User: A tryptophan at the very end of the target chain lies in the site I'm looking at. The target is small ribosomal subunit protein uS8 from the Parcubacteria group, and the design is an 82-residue minibinder.

Target: MFSHKLKKTDIMDPLANFFSQIKNAQMVNKETLKVPYAKLKLAIAEVLVRTGYLESVERQGREVSRRMLVVKLKKDEDHPAIFGIRKVSKLGQRVYLPHKKIWPVRSGYGLAIISTPKGLMTDKEARKQGVGGEVICEVW

Starting binder: GELEELRRLSRELYRLIRENPGSKDPEVIKRFAKLYVRMDRILRKIPKGSKDPRVKRAHGLLYGLEYDYGERKLRRYAREAQ

The two are predicted to dock like this:
């Protein structure tokens, strides 16, 4: 009988790794970033596309176990579109806020991505809809 | 005007950041801090809610510095640089 270690215990924070990959790709002026697919990564990237931080995102690959997420980065003449992104809610230390306590990131010049019962949305959208949720990350 | 100065300072700050990513060198941090204080002073003069891209870029850069170093540390280093 072979011993099976759970691969989950070897992956401490896949979203933090995803955010680091985005930051690193921006720093070296990559046009695209290709990472292993995850439903949550796609959902986050879609918020970043519609808010203007990313150019596009797509799922690529025929097989579930080999699916990739292809993120096209957005460039600006003077600096990257994303200067920073940090994970707020962490494994073992989740951050949940009611809509009334969701504060703007840097007076509205950045954003936070909130996981709500209505789906992922920005801090502004969550306040407008009157829903709270888990604060996933801040982007600026 | 103020917005063009802000753009020039933002370009200088971004260049310095790229050349010194995550630096712990006190002399580099002093240079960050000087730019931080100057840019913050300009931003305080700009009407709240401006949609000018130069304003958005500056806020992003300053927020990044605050995240990396802390506002109190940046202001202390700026005073020491005088």
């Amino acid at each position: 009988m072979f011993s099976h270690k759970l691969k989950k215990t070897d992956i401490m924070d896949p979203l933090a790794n995803f955010f680091s990959q985005i930051k690193n790709a921006q720093m070296v002026n990559k046009e695209t970033l290709k990472v292993p697919y995850a439903k949550l990564k796609l959902a986050i990237a879609e918020v970043l596309v519609r808010t203007g931080y990313l150019e596009s995102v797509e799922r690529q690959g025929r097989e579930v176990s080999r699916r990739m997420l292809v993120v096209k980065l957005k460039k600006d003449e003077d600096h990257p579109a994303i200067f920073g992104i940090r994970k707020v809610s962490k494994l073992g230390q989740r951050v949940y806020l009611p809509h009334k306590k969701i504060w703007p990131v840097r007076s509205g010049y950045g954003l936070a991505i909130i996981s709500t019962p209505k789906g992922l949305m920005t801090d502004k959208e969550a306040r407008k809809q009157g829903v709270g949720g888990e604060v996933i990350c801040e982007v600026w | 005007g103020e917005l063009e100065e802000l753009r020039r300072l933002s370009r200088e700050l971004y260049r310095l950041i790229r050349e010194n990513p995550g630096s712990k060198d006190p002399e580099v941090i002093k240079r960050f801090a000087k730019l931080y204080v100057r840019m913050d002073r300009i931003l305080r003069k700009i009407p709240k809610g401006s949609k000018d891209p130069r304003v958005k870029r500056a806020h992003g850069l300053l927020y990044g510095l605050e995240y990396d170093y802390g506002e109190r540390k940046l202001r202390r280093y700026a005073r020491e640089a005088q």

How do they meet?

Advisor: That tryptophan, Trp140, sits on a target strand, as does Phe83. Target loops supply Arg106, Tyr109 and an acidic run from Asp76 to Asp78. The binder meets them mainly through helix 3, with help from helix 1. Every structure and effect here is predicted, and none is measured. Each mutant is compared with the template, meaning the best design so far.

User: Tighter or looser binding after H59Q?

Advisor: Far looser, by prediction. In binder helix 3, His59 hydrogen-bonds to the target's Arg106 and rests against both Arg106 and Tyr109. With glutamine, the binder cannot be placed reliably. Glutamine can also form hydrogen bonds, so the flat histidine ring may be what suits these neighbours.

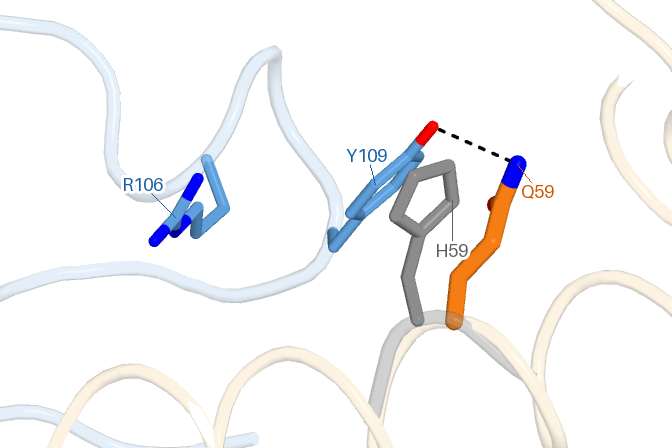
H59Q, with the old side chain in gray, the new one in orange, and target residues Arg106 and Tyr109 in blue. These views use one predicted model apiece and draw its polar contacts as dashes; the text goes by what most predictions agree on, which may be fewer bonds.

User: Estimate whether L43H improves, impairs or maintains binding.

Advisor: It is expected to impair it severely. Leu43, in binder helix 2, only grazes the target's Arg106, yet the mutant has no dependable docked structure. So slight a contact doesn't explain the loss; perhaps leucine supports the binder's own fold.

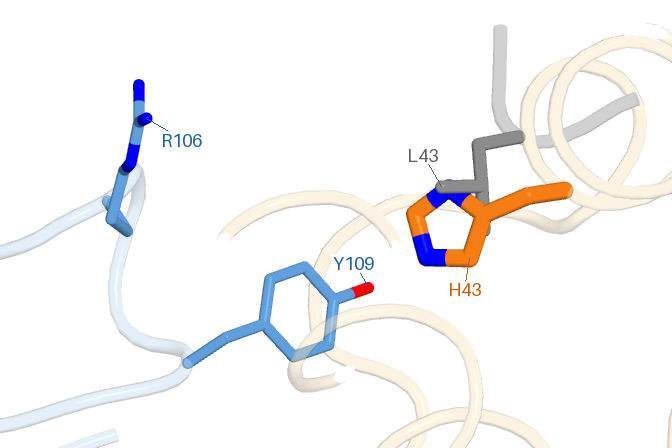
L43H beside target residues Arg106 and Tyr109.

User: Up, down or flat: how does G64T affect binding?

Advisor: Up, in the prediction. Gly64 in binder helix 3 hardly reaches the target's Trp140, whereas threonine hydrogen-bonds to it. A small polar side chain seems to bridge a gap that glycine leaves open. G64T joins the template.

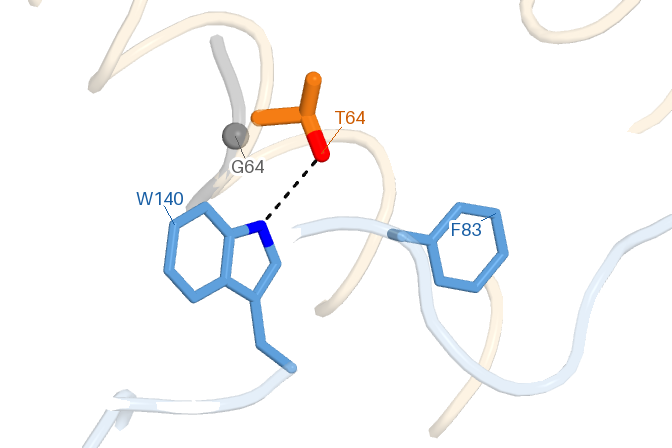
G64T with target residues Phe83 and Trp140.

User: Would a mutant with R11V and G60S bind better or worse than the template?

Advisor: Neither; predicted binding is about the same. In binder helix 1, Arg11 forms salt bridges with the target's Glu77 and Asp78, while valine merely brushes His79. In helix 3, serine settles against the target's Phe83 and Trp140, which Gly60 scarcely meets. Binder Arg57 also loses its salt bridge to target Asp76. Gains and losses may cancel, but neither mutation is tested alone, and neither is kept.

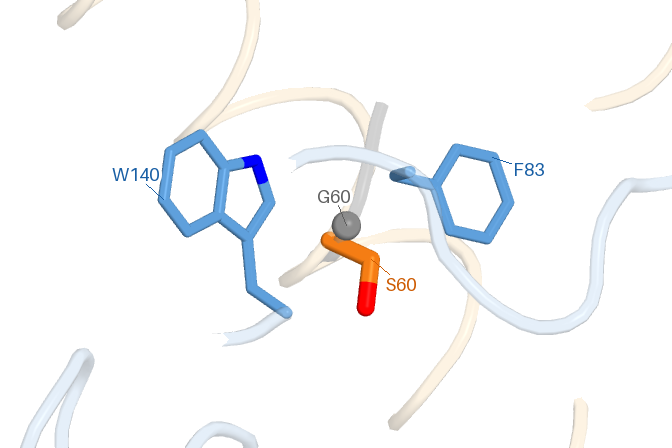
G60S with target residues Phe83 and Trp140.

User: What do H59V and G60F together do to affinity?

Advisor: They reduce predicted affinity sharply, and no trustworthy complex emerges. Valine cannot make the hydrogen bond from binder His59 to target Arg106, and phenylalanine may be too bulky where Gly60 faces the target's Phe83 and Trp140. Either mutation, or both, could be responsible.

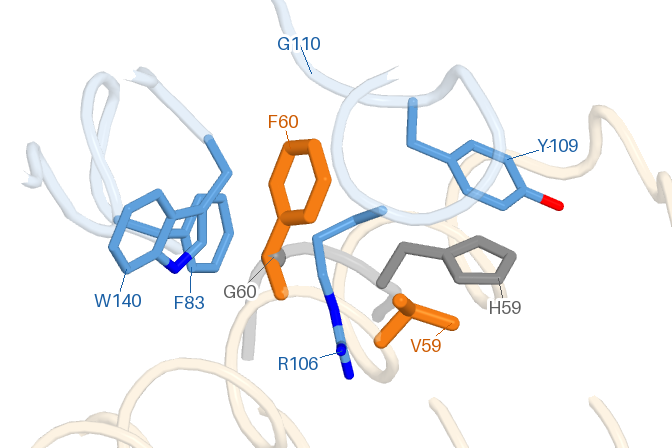
H59V and G60F among target residues Phe83, Arg106, Tyr109 and Trp140.

User: Tighter or looser after K56R with L61N?

Advisor: Tighter, as modelled. Both lie in binder helix 3. Lys56 hydrogen-bonds to the target's Tyr53 and the backbone of Tyr109. Arginine trades those bonds for a salt bridge to Asp76 and a hydrogen bond to the backbone of Ala81, while still lying against Tyr109. Binder Asn61 keeps leucine's contact with target Phe83 and adds a hydrogen bond to His79. Binder Arg57 also gains packing against the target's Asp76 and Glu77.

The pair plausibly fits this polar, acidic loop better, though the credit can't be divided. Both mutations enter the template.

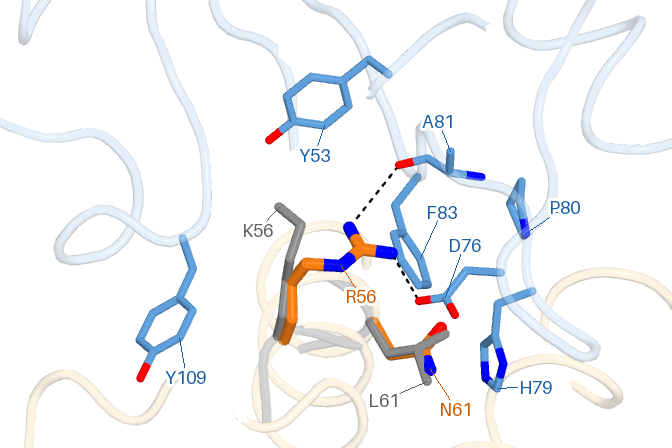
K56R and L61N with target residues including Tyr53, Asp76, His79, Ala81, Phe83 and Tyr109.

User: Does R18E with R57Y improve, impair or maintain binding?

Advisor: It is expected to impair it. Arg18 in binder helix 1 touches the target's Met27 and hydrogen-bonds to its backbone; glutamate finds no lasting partner. At binder position 57, tyrosine lies against the target's Asp78, His79 and Phe83 but lacks arginine's salt bridges to Asp76 and Glu77. The binder's Ser10 and Asn61 also lose hydrogen bonds to target His79. Removing positive charge beside an acidic loop is a likely cost, though the two mutations aren't separated.

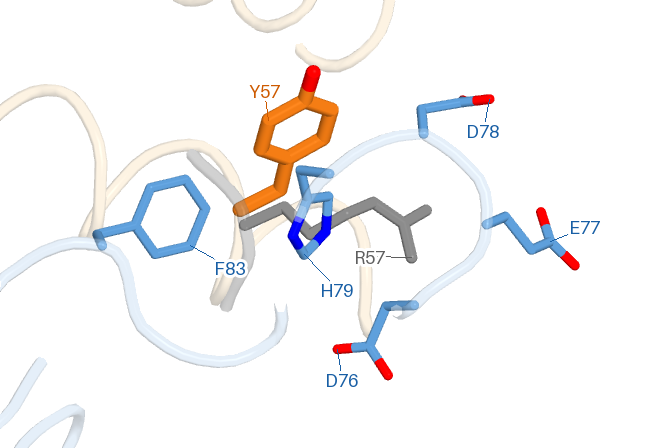
R57Y with target residues Asp76, Glu77, Asp78, His79 and Phe83.

User: Up, down or flat for Y14T?

Advisor: Flat, by prediction. Tyr14 in binder helix 1 rests on the target's His79 and Pro80, which threonine only skims. Salt bridges from binder Arg7 and Arg56 to the acidic loop disappear too, as does a hydrogen bond from binder Ser10. The contacts don't explain why this costs so little. The template keeps tyrosine.

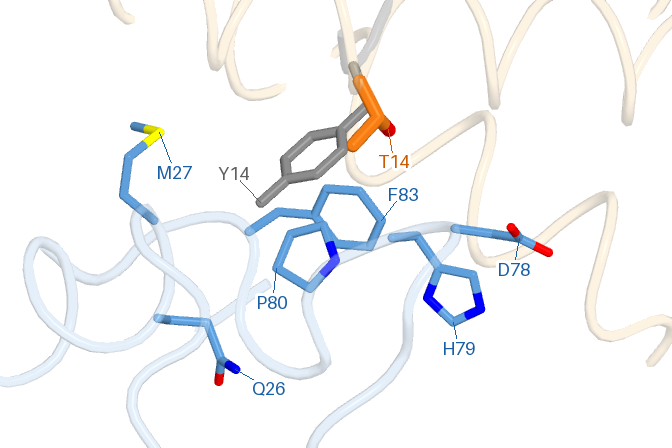
Y14T near target residues Asp78, His79, Pro80 and Phe83.

User: Would T64Y bind better or worse than the template?

Advisor: Far worse, the prediction says. Binder Thr64 hydrogen-bonds to the target's Trp140, and with tyrosine there is no convincing bound arrangement. Since glycine is accommodated and threonine does better, the space probably admits only a small side chain.

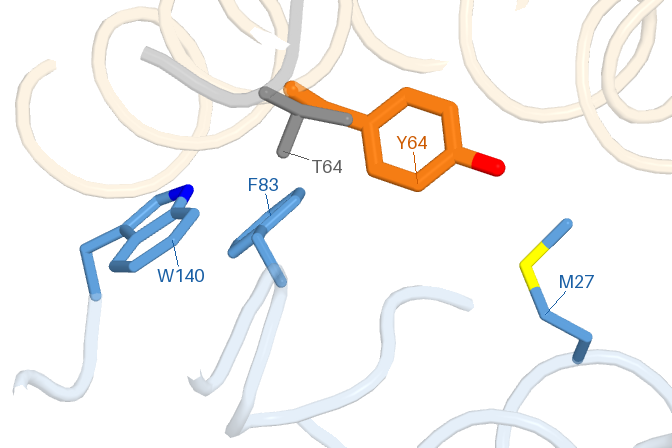
T64Y with target residues Met27, Phe83 and Trp140.

User: What does Y14W do to affinity?

Advisor: It raises the computed affinity. At binder position 14, tryptophan keeps tyrosine's contacts with the target's His79 and Pro80 and extends to Met27 and Phe83. Its broader ring system may cover this largely nonpolar patch more fully, although binder Asn61 loses its hydrogen bond to target His79. Y14W is carried into the template.

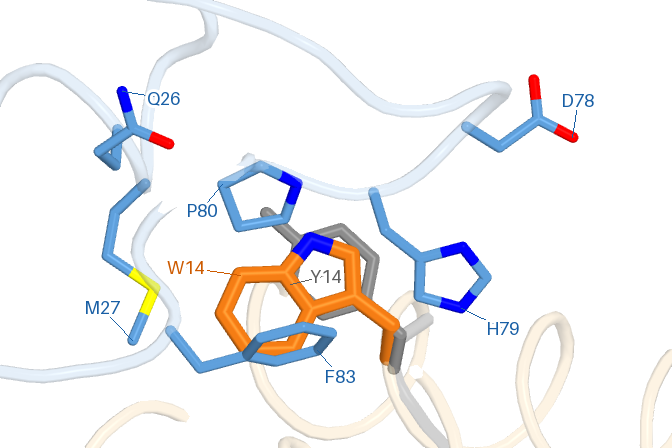
Y14W with target residues including Met27, His79, Pro80 and Phe83.

User: Tighter or looser after H59L?

Advisor: Looser, as modelled. Leucine still leans on the target's Tyr109 but loses histidine's hydrogen bond and packing with Arg106. Binder Tyr63 also loses its contact with target Val105 and its hydrogen bond to Glu138. Taken with glutamine, this suggests that neither polarity nor nonpolar bulk alone replaces a ring that can both pack and hydrogen-bond.

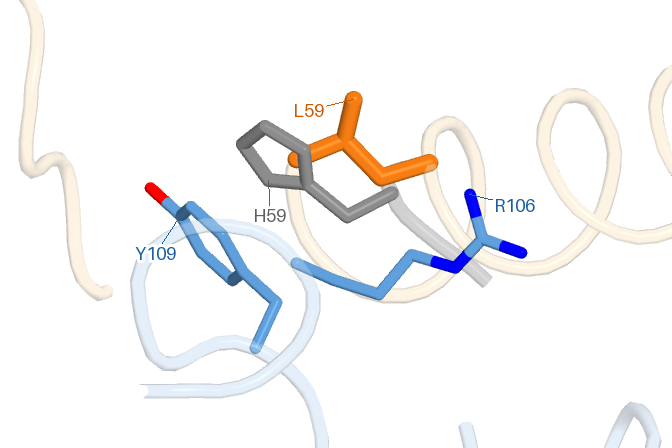
H59L beside target residues Arg106 and Tyr109.

User: Estimate whether W14M improves, impairs or maintains binding.

Advisor: It is predicted to impair it greatly. Methionine touches the same target residues as binder Trp14: Met27, His79, Pro80 and Phe83. Elsewhere, binder Arg56 loses its salt bridge to target Asp76, and binder Arg57 stops packing there. Yet threonine also lost that bridge and matched tyrosine, so the contacts don't account for a drop this large.

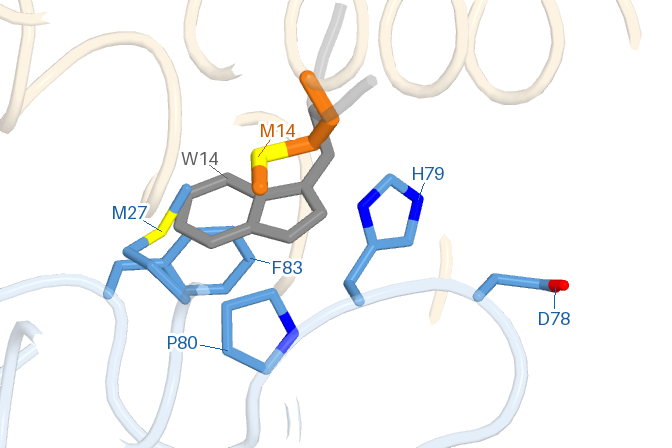
W14M with target residues Met27, Asp78, His79, Pro80 and Phe83.

User: Does binding go up, go down or stay flat with R56Y?

Advisor: Down, in the prediction. Tyrosine keeps binder Arg56's packing against the target's Tyr109, but loses the salt bridge to Asp76 and the hydrogen bond to the backbone of Ala81. Other contacts along that loop shift, some gained and some lost. Lysine and arginine both make polar links from here, so a long, positive side chain seems more useful than packing alone.

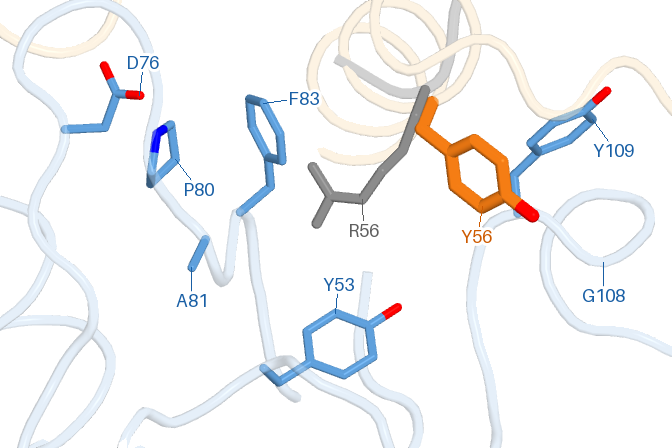
R56Y with target residues including Asp76, Ala81 and Tyr109.

User: Would R7K bind better or worse than the template?

Advisor: Neither; it is modelled as about the same. In binder helix 1, lysine preserves Arg7's salt bridge to the target's Glu77, suggesting that either positive side chain serves. The template retains arginine.

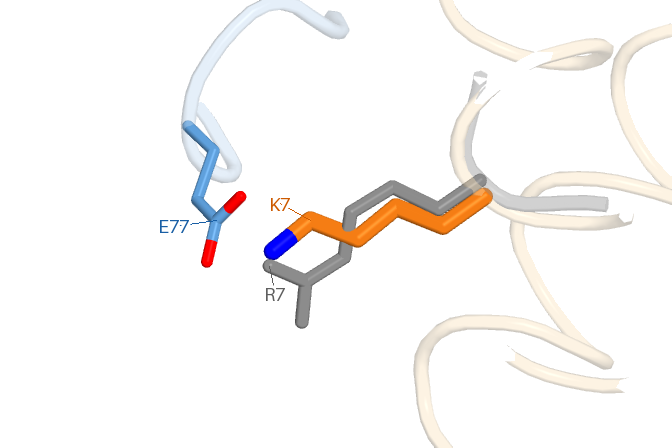
R7K beside target residue Glu77.

User: What does L43Y do to affinity?

Advisor: It reduces the expected affinity. Where binder Leu43 only brushes the target's Arg106, tyrosine reaches Tyr109, but binder Tyr63 loses its packing against target Val105. With histidine also unfavorable, a polar ring here may disturb how the binder's helices sit together.

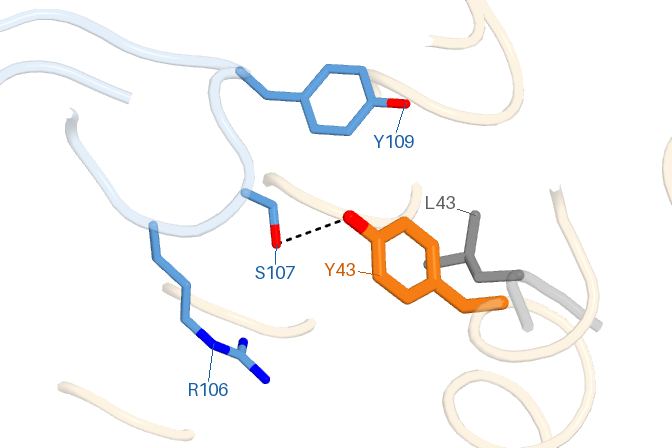
L43Y with target residues Arg106, Ser107 and Tyr109.

User: Tighter or looser after L62K?

Advisor: Much looser, by prediction. Leu62 in binder helix 3 makes only glancing contact with the target's Arg106, and lysine holds no stable target contact. Binder His59 loses its hold on Arg106, although binder Tyr63 gains a hydrogen bond to that residue's backbone. The salt bridge from binder Arg7 to target Glu77 also goes. The added positive charge may push the target's arginine out of position.

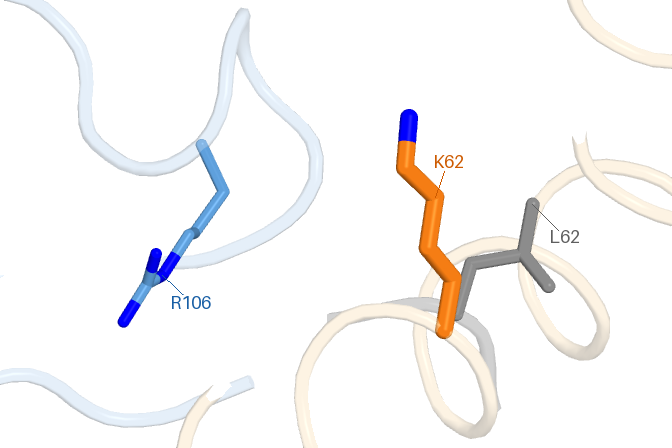
L62K near target residue Arg106.

User: Is E66P likely to improve, impair or maintain binding?

Advisor: It is expected to impair it badly. Glu66 in binder helix 3 forms a salt bridge with the target's Arg106, and the proline mutant finds no reliable placement. Proline removes the charge and tends to break helices, so either effect could contribute.

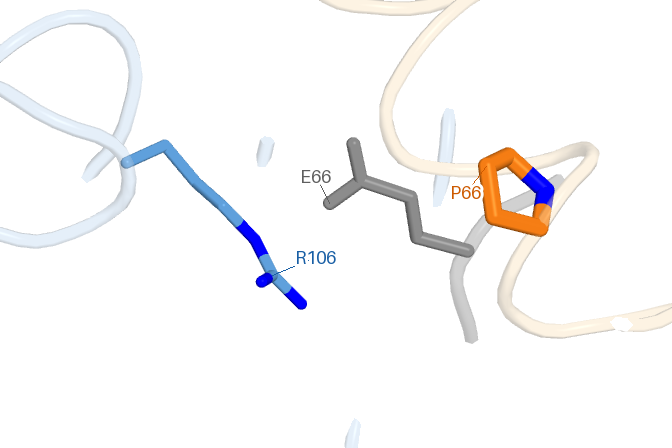
E66P beside target residue Arg106.

User: Which design comes out best overall?

Advisor: The one carrying Y14W, K56R, L61N and G64T. It is predicted to bind far better than the starting design, and its interface is modelled with confidence.

Final binder: GELEELRRLSRELWRLIRENPGSKDPEVIKRFAKLYVRMDRILRKIPKGSKDPRVRRAHGNLYTLEYDYGERKLRRYAREAQ

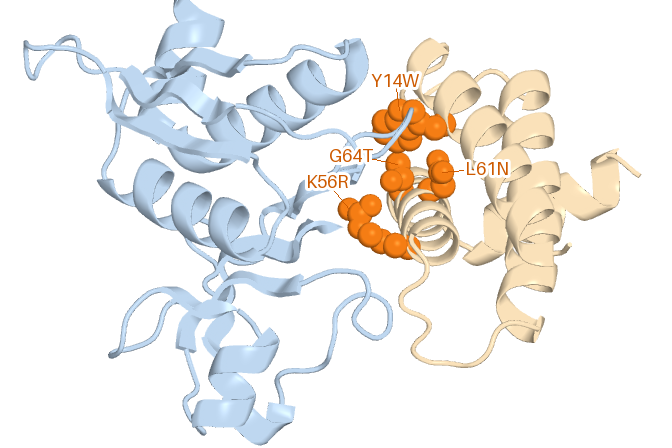
The final complex, with the target in pale blue, the binder in pale orange, and side chains that differ from the start as orange spheres.

User: What does this target want from a binder?

Advisor: The predictions favor positive side chains facing the target's Asp76, Glu77 and Asp78. Arginines at binder positions 7, 11, 56 and 57 supply them, and lysine does as well at 7. Asparagine at 61 is favored together with arginine at 56, though untested alone. Among the residues tried, tryptophan is best at 14, over the patch around target Pro80, and small, polar threonine is best at 64, beside target Trp140.

Around the target's Arg106, the predictions favor keeping binder His59 and Glu66, along with leucines at 43 and 62, despite how little those leucines touch the target. Binder Tyr63 and Tyr67 pack against target Trp140, though no mutant tests them.

The predictions argue against bulk at 64, polar rings at 43, tyrosine at 56, methionine at 14, lysine at 62 and proline at 66. A large residue at 60 and loss of the charge at 57 also look risky, but that evidence comes only from paired mutations.